The target is a response regulator transcription factor from Burkholderiales; the sequence shown may be a single domain of it.

Target sequence: MNVLIVDDNQAAADLLRELLALQDHAAHCSYTAQQAIDAAAETAFDAALVDLVLPDLPGAELARRMRDQAGNKPLLLIAISGYGADEPGGTTAPGLFDHHLQKPIDFEDLDRILAPPAAR

Starting nanobody sequence: DVQLVESGGGLVQPGGSLRLSCAASGFDPNKYELGWFRQAPGKEREFIGAIAWILGTPRYAVSEKGRFTISRDNSKNTLYLQMNSLRPEDTAVYYCAAARIILGGGENPGNWSYWGQGTLVTVSS

This is the structural model for those sequences.
């Protein structure tokens, strides 16, 4: 998959890119919402991991823009938050994200979400 | 069970070098990260750096100034910390730690499940 990582924690994003490369995913790191918007305009991504708290734009707003830009193209959106999906800080509009991961994220959980169904 | 045993600590003069070792066993190399922390007298444990074992490429705390190098020997299940240009403020107990690979919060000691007993490094004239 082509995977966009949107997280202002650069060390965590860079580690994730390296781990995804071992699983044959091409990952691109964006550390701000604006960088993510720019990257998505140049490359079609199959999946995006979006931190809900970003320095310039809320991650939910970024995700909505990415959904609009993708149109009918499949896009797997994964929310990343310090909160659970049912907690006030982690709640997003229904159907916006396909998955929600609470920090700290176990890489095995993410690897499972991004794996092809036959590889499970 | 994961077991971690540090060695190589001791007394060293300012400007000197020291290499610490952490003999590790009982971990899944595909699923674990090993790293170094230190605790100076009267301070909290401070992250130095870590390696996701399968990658072998180290990462370092933002505050790290390039004097320390982390490496591992996969055949010996051993993590290393090479410390150069040592200063008195590097005096601390140095800990090896292990955790499942997580994303975010890796600099927080509370996210690390296994710890060695530590090895003391004293930098003094």
């Amino acid at each position: 998959m082509n995977v966009l990582i949107v997280d202002d924690n650069q060390a965590a994003a860079d580690l994730l890119r390296e781990l995804l490369a071992l699983q044959d995913h091409a990952a691109h790191c964006s550390y701000t919402a604006q960088q993510a918007i720019d990257a998505a305009a140049e490359t079609a991504f199959d999946a995006a991991l979006v931190d809900l708290v970003l320095p310039d734009l809320p991650g939910a707003e970024l995700a909505r823009r990415m959904r609009d830009q993708a149109g009918n193209k499949p896009l797997l959106l994964i929310a990343i938050s310090g909160y659970g999906a049912d907690e006030p800080g982690g709640t997003t509009a229904p159907g916006l994200f396909d998955h929600h991961l609470q920090k700290p994220i176990d890489f095995e959980d993410l690897d499972r979400i991004l794996a092809p169904p036959a590889a499970r | 069970d994961v077991q971690l045993v540090e060695s190589g600590g001791g007394l060293v003069q300012p400007g000197g070098s020291l290499r610490l070792s952490c003999a590790a066993s009982g971990f899944d190399p595909n699923k674990y990260e090993l790293g170094w922390f230190r605790q100076a007298p009267g301070k909290e444990r401070e992250f130095i750096g870590a390696i996701a074992w399968i990658l072998g490429t180290p990462r370092y705390a933002v505050s790290e100034k390039g004097r320390f190098t982390i490496s591992r020997d996969n055949s010996k299940n051993t993590l290393y910390l090479q410390m150069n240009s040592l200063r008195p403020e590097d005096t601390a107990v140095y800990y090896c730690a292990a955790a499942r690979i997580i994303l975010g919060g890796g600099e927080n000691p509370g996210n690390w499940s296994y710890w060695g007993q530590g090895t003391l490094v004293t930098v003094s004239s």

The site on the target combines a helical face (Ala11, Ala12, Asp14, Leu15, Leu16, Glu18, Leu19 and Leu22) with a loop from Lys103 to Asp106 and the helical residues Phe107 and Glu108. Numbering runs sequentially along each chain, without an antibody scheme. All structures and shifts in binding described here come from computation, not experiment.

## Variant 1: Thr57Asn and Arg100His

Q: What happens when the starting binder receives Thr57Asn in CDR2 and Arg100His in CDR3?

A: Predicted affinity falls. Binder Thr57 originally grazes target Glu18, while Arg100 forms salt bridges with target Asp106 and Glu108. The variant cannot be placed reliably. Lost charge pairing is a plausible cause, but this comparison cannot separate the changes.

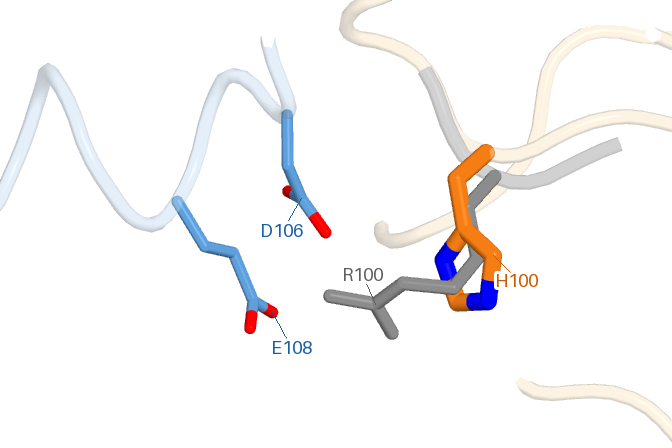
Arg100His is shown with the variant laid onto the earlier pose, the old side chain gray, the new one orange, and target Asp106 and Glu108 blue. Each close-up shows one of several predicted models, with close polar atoms joined by dashes; the text follows the consensus of the predictions, so the two can differ.

## Variant 2: Leu55Met

Q: How does Leu55Met in CDR2 fare?

A: It is predicted to impair binding. Binder Leu55 rests against target Glu18, Leu19 and Leu22, whereas the methionine variant has no dependable pose. A branched side chain may fit this helical surface better than a longer, flexible one.

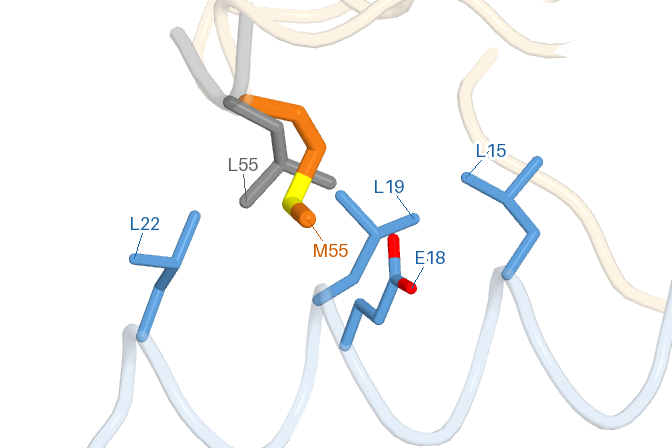
Leu55Met is shown with target Leu15, Glu18, Leu19 and Leu22.

## Variant 3: Leu103Ile

Q: What does Leu103Ile do in CDR3?

A: Predicted affinity rises, making this the best design so far. Binder Ile103 keeps the leucine's contacts with target Leu15 and Leu16 and its backbone hydrogen bond to target Ile105, but trades packing against Ile105 for Ala12. Branching nearer the backbone may suit this hydrophobic patch.

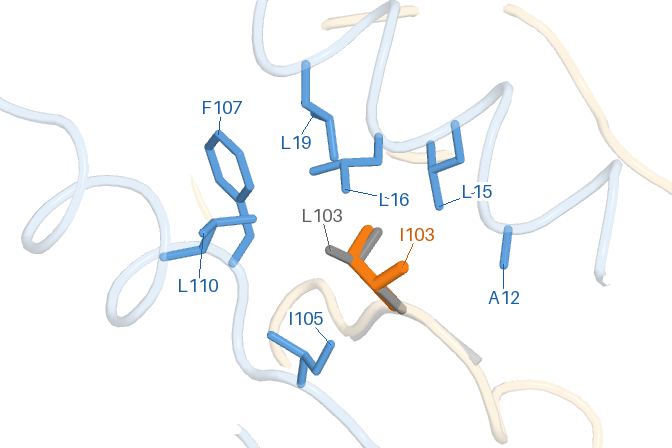
Leu103Ile appears among target residues including Ala12, Leu15, Leu16 and Ile105.

## Variant 4: Glu33Thr

Q: With Leu103Ile retained, what follows from Glu33Thr in CDR1?

A: The variant is expected to be a stronger binder, and the change is kept. Neither residue contacts the target steadily. Elsewhere, binder Arg59 now leans on target Leu15, and binder Ile103 gains packing against target Ile105, suggesting an indirect effect on how the loops sit.

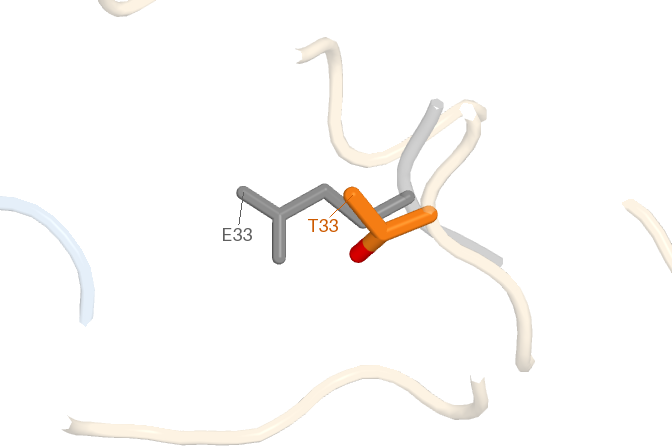
Glu33Thr is shown with no target residue near enough to draw.

## Variant 5: Gly106Met

Q: How does Gly106Met in CDR3 compare?

A: Predicted affinity is about the same, so glycine stays. Binder Gly106 has no steady target contact, and methionine only brushes target Leu15, probably burying too little surface to matter.

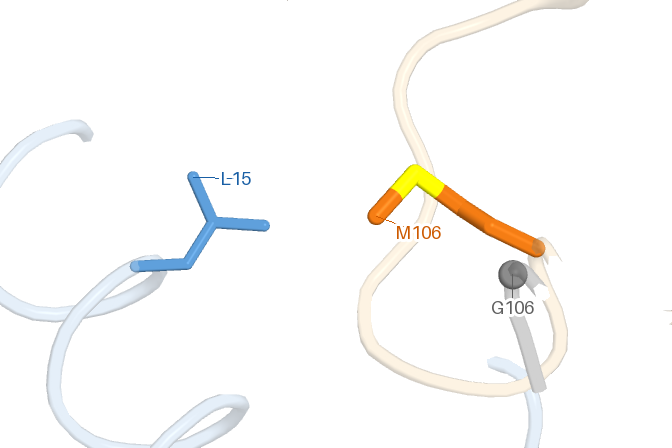
Gly106Met is drawn with target Leu15.

## Variant 6: Arg100His

Q: What does Arg100His do alone?

A: Predicted affinity is lower than for the best design so far. The salt bridges to target Asp106 and Glu108 give way to a hydrogen bond with Asp106. Histidine is shorter and mostly neutral, so it probably complements this acidic patch less well.

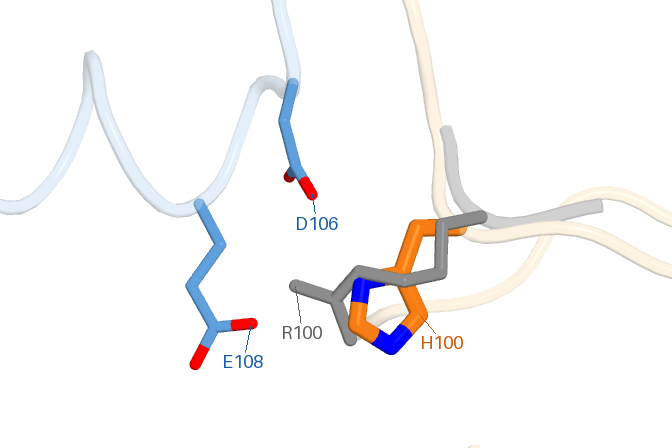
Arg100His appears with target Asp106 and Glu108.

## Variant 7: Ile54Val and Arg100His

Q: What if Ile54Val in CDR2 accompanies Arg100His?

A: This variant is expected to be a weaker binder than the best design so far. Binder Val54 still meets target Leu22, as isoleucine does, while His100 again replaces the salt bridges with a hydrogen bond to target Asp106. Histidine could explain the decline, leaving valine's effect uncertain.

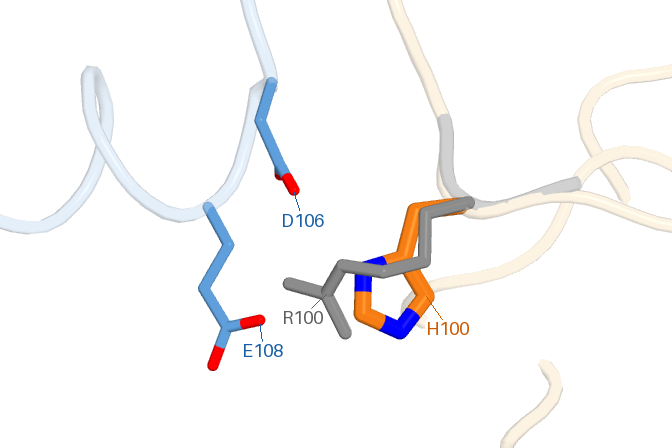
The Arg100His change of this pair is shown with target Asp106 and Glu108.

## Variant 8: Arg100Tyr

Q: What is the effect of Arg100Tyr?

A: Predicted affinity falls sharply. Tyrosine loses the salt bridges to target Asp106 and Glu108 and makes no lasting contact in their place. The lack of even histidine's hydrogen bond may explain the larger drop.

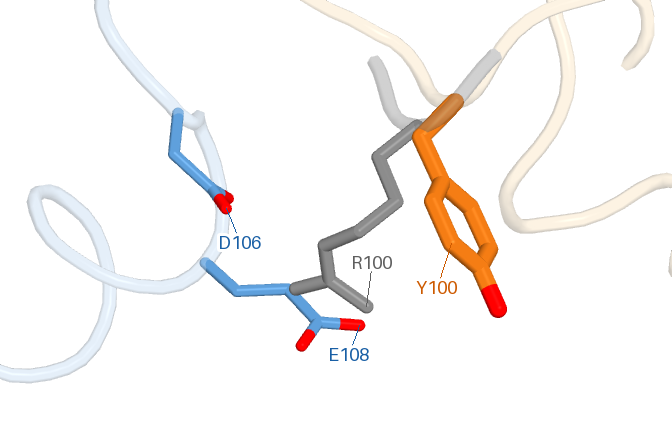
Arg100Tyr is drawn with target Asp106 and Glu108.

## Variant 9: Ile101Gln and Ile103Asn

Q: How does the design respond to Ile101Gln and Ile103Asn in CDR3?

A: Predicted affinity is far lower. Beforehand, binder Ile101 nestles against target Leu19 and Phe107, and binder Ile103 against target Ala12, Leu15, Leu16 and Ile105. Their backbones hydrogen-bond to Phe107 and Ile105, respectively. The variant has no trustworthy pose, possibly because polar amides are costly to bury on this hydrophobic surface.

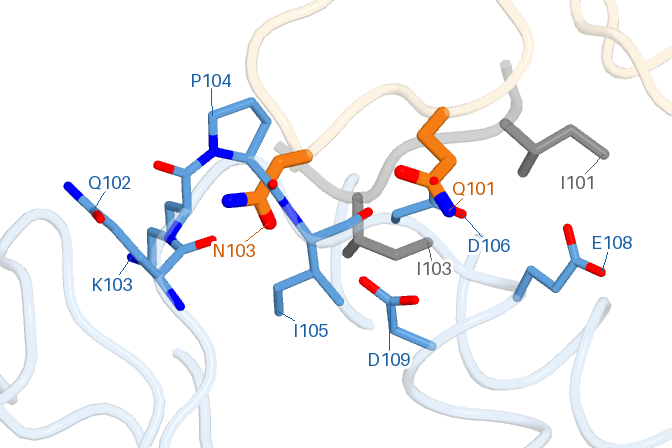
Ile101Gln and Ile103Asn are laid onto the earlier pose, with target residues including Pro104, Ile105 and Asp106.

## Variant 10: Ile101Arg and Ile102Val

Q: What comes of pairing Ile101Arg with Ile102Val?

A: Together they are predicted to impair binding severely. Binder Ile101 normally contacts target Leu19 and Phe107, and Ile102 lies against target Pro104 and Ile105. The new contacts are uncertain. A charge among hydrophobic residues seems the likelier problem, though valine's smaller size could contribute.

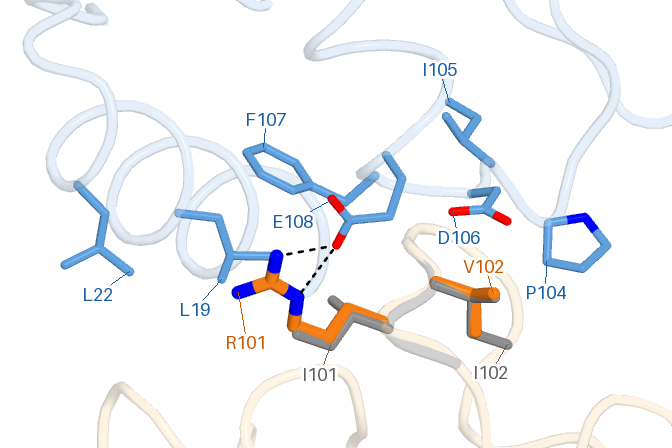
Ile101Arg and Ile102Val appear with target residues including Leu19, Pro104, Ile105 and Phe107.

## Variant 11: Ile54Phe and Arg100Ser

Q: How do Ile54Phe and Arg100Ser fare together?

A: A much weaker binder is expected, with no reliable placement on the target. Phenylalanine may crowd target Leu22, where binder Ile54 sits, and serine cannot reproduce the salt bridges to target Asp106 and Glu108. Either change could contribute.

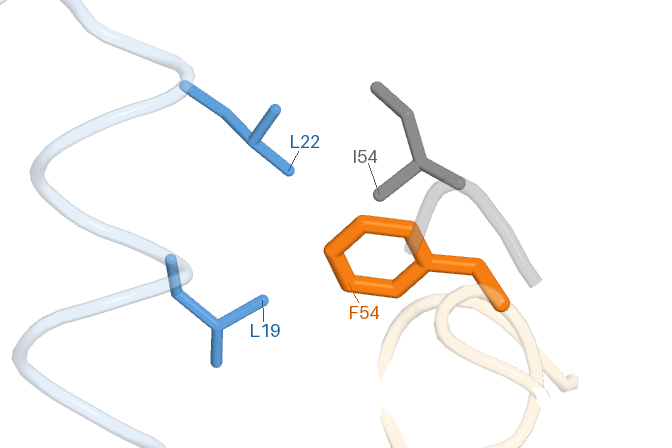
Ile54Phe is shown with target Leu19 and Leu22.

## Variant 12: Thr57Trp

Q: What does Thr57Trp do in CDR2?

A: Predicted affinity is lower. Threonine only skims target Glu18, whereas tryptophan both presses against it and hydrogen-bonds to it. These added contacts do not explain the decline.

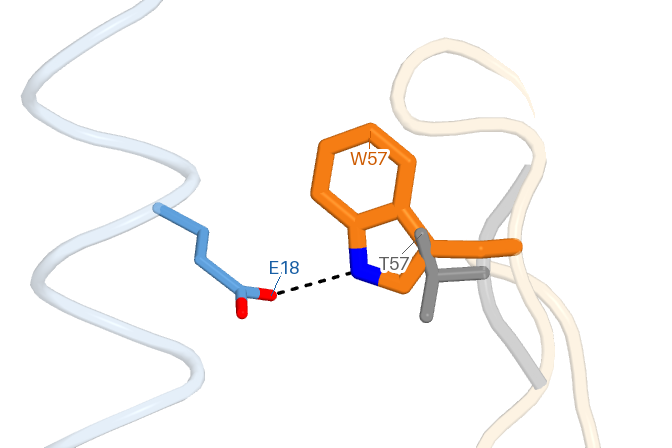
Thr57Trp is drawn with target Glu18.

## Variant 13: Arg100Trp and Asn111Gly

Q: What happens with Arg100Trp and Asn111Gly in CDR3?

A: Predicted affinity falls steeply, and the bound arrangement is unclear. Binder Asn111 has only a glancing contact with target Pro104 to lose, whereas Arg100 pairs with target Asp106 and Glu108. Losing that charge fits the earlier results, although glycine might also loosen the loop.

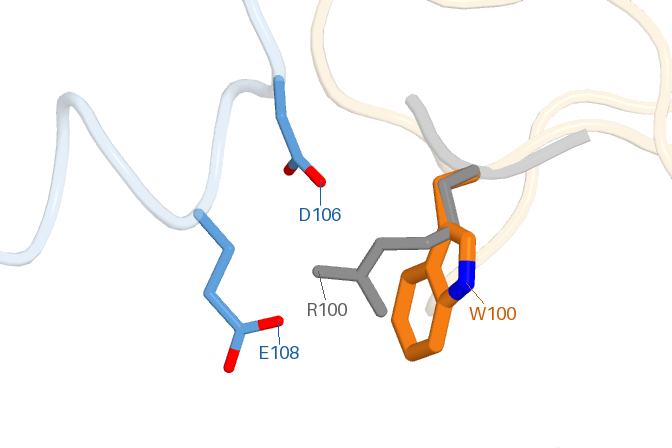
Arg100Trp is laid onto the earlier pose, with target Asp106 and Glu108.

## Variant 14: Ile101Tyr and Ile103Phe

Q: What about the aromatic changes Ile101Tyr and Ile103Phe?

A: The variant is expected to be a far weaker binder, and it has no convincing pose. The isoleucines fit between the target's leucine-rich helix and its Ile105 and Phe107. Rings may be too bulky to preserve that fit and the backbone hydrogen bonds, though neither change is tested alone.

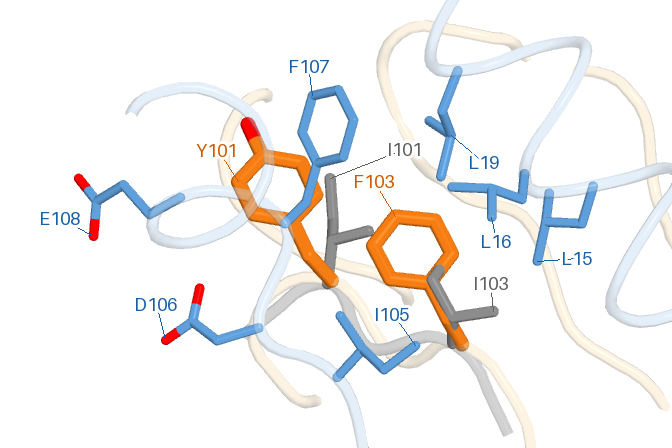
Ile101Tyr and Ile103Phe appear with target residues including Leu15, Leu16, Leu19, Ile105 and Phe107.

## Variant 15: Gly104Thr

Q: How does Gly104Thr in CDR3 affect the design?

A: It is predicted to impair binding greatly. Glycine lightly touches target Ala12 and Pro104, and threonine adds only faint contacts with target Asn9 and Lys103. Meanwhile, binder Lys31 loses its salt bridge to target Glu108, and binder Ile103 loses its packing against target Leu15. The added side chain may shift how the binder sits.

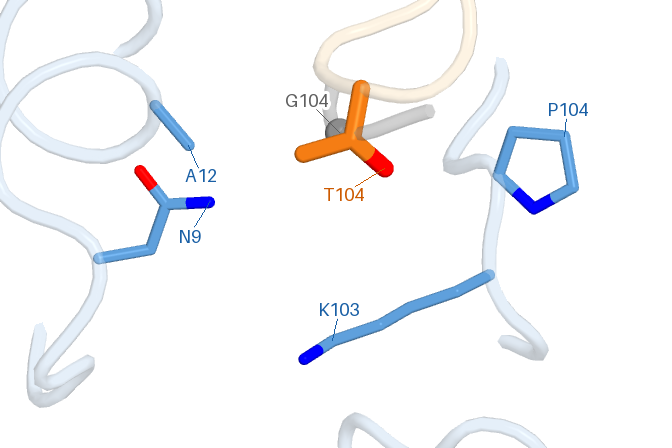
Gly104Thr is shown with target Asn9, Ala12, Lys103 and Pro104.

## Variant 16: Thr57Asn and Ala99Val

Q: What results from Thr57Asn in CDR2 with Ala99Val in CDR3?

A: The pair is predicted to improve binding, and both changes are kept. Binder Asn57 hydrogen-bonds to target Glu18, which threonine hardly reaches. Binder position 99 makes no steady target contact before or after. The new bond may help, or valine may support the loop, but neither effect is isolated.

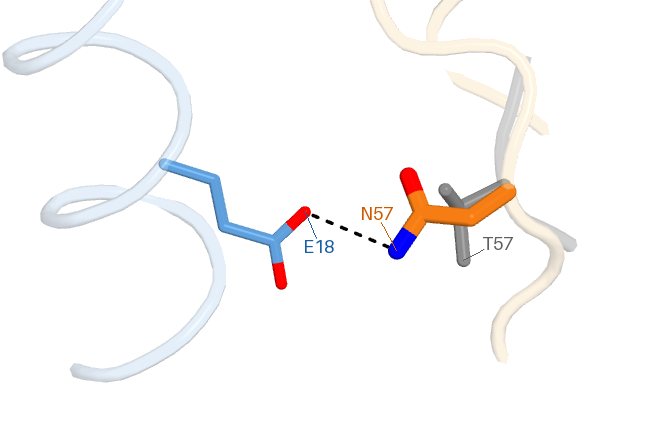
Thr57Asn appears with target Glu18.

## The resulting design

The best design overall is variant 16, carrying Glu33Thr, Thr57Asn, Ala99Val and Leu103Ile. Its predicted affinity is far higher than the starting design's, and its interface is modelled with confidence.

Final sequence: DVQLVESGGGLVQPGGSLRLSCAASGFDPNKYTLGWFRQAPGKEREFIGAIAWILGNPRYAVSEKGRFTISRDNSKNTLYLQMNSLRPEDTAVYYCAAVRIIIGGGENPGNWSYWGQGTLVTVSS

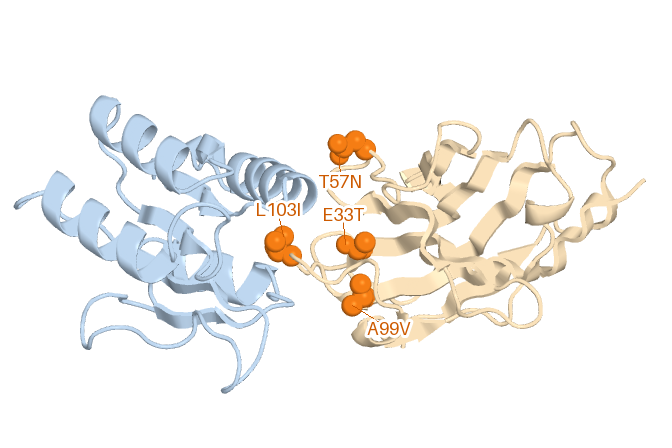
The final complex shows the target in pale blue and the binder in pale orange, with side chains that differ from the start as orange spheres.

## What this target wants

The predictions favor branched aliphatic side chains at binder positions 101 to 103. Isoleucines there cover the target's hydrophobic helix face and neighboring loop, with backbone hydrogen bonds to target Ile105 and Phe107. Beside them, positive charge is favored: binder Arg100 pairs with target Asp106 and Glu108, and binder Lys31 also reaches Glu108.

In CDR2, the favored design sets hydrophobic Ile54 and Leu55 against the target helix around Leu19 and Leu22, while polar Asn57 and positive Arg59 engage target Glu18. Binder Thr33 is preferred to glutamate despite lacking steady target contact, and Val99 is supported only together with Asn57.

The predictions argue against replacing binder Arg100, placing polar or aromatic pairs at 101 and 103, or combining Arg101 with Val102. They also disfavor methionine at 55, tryptophan at 57 and threonine in place of Gly104.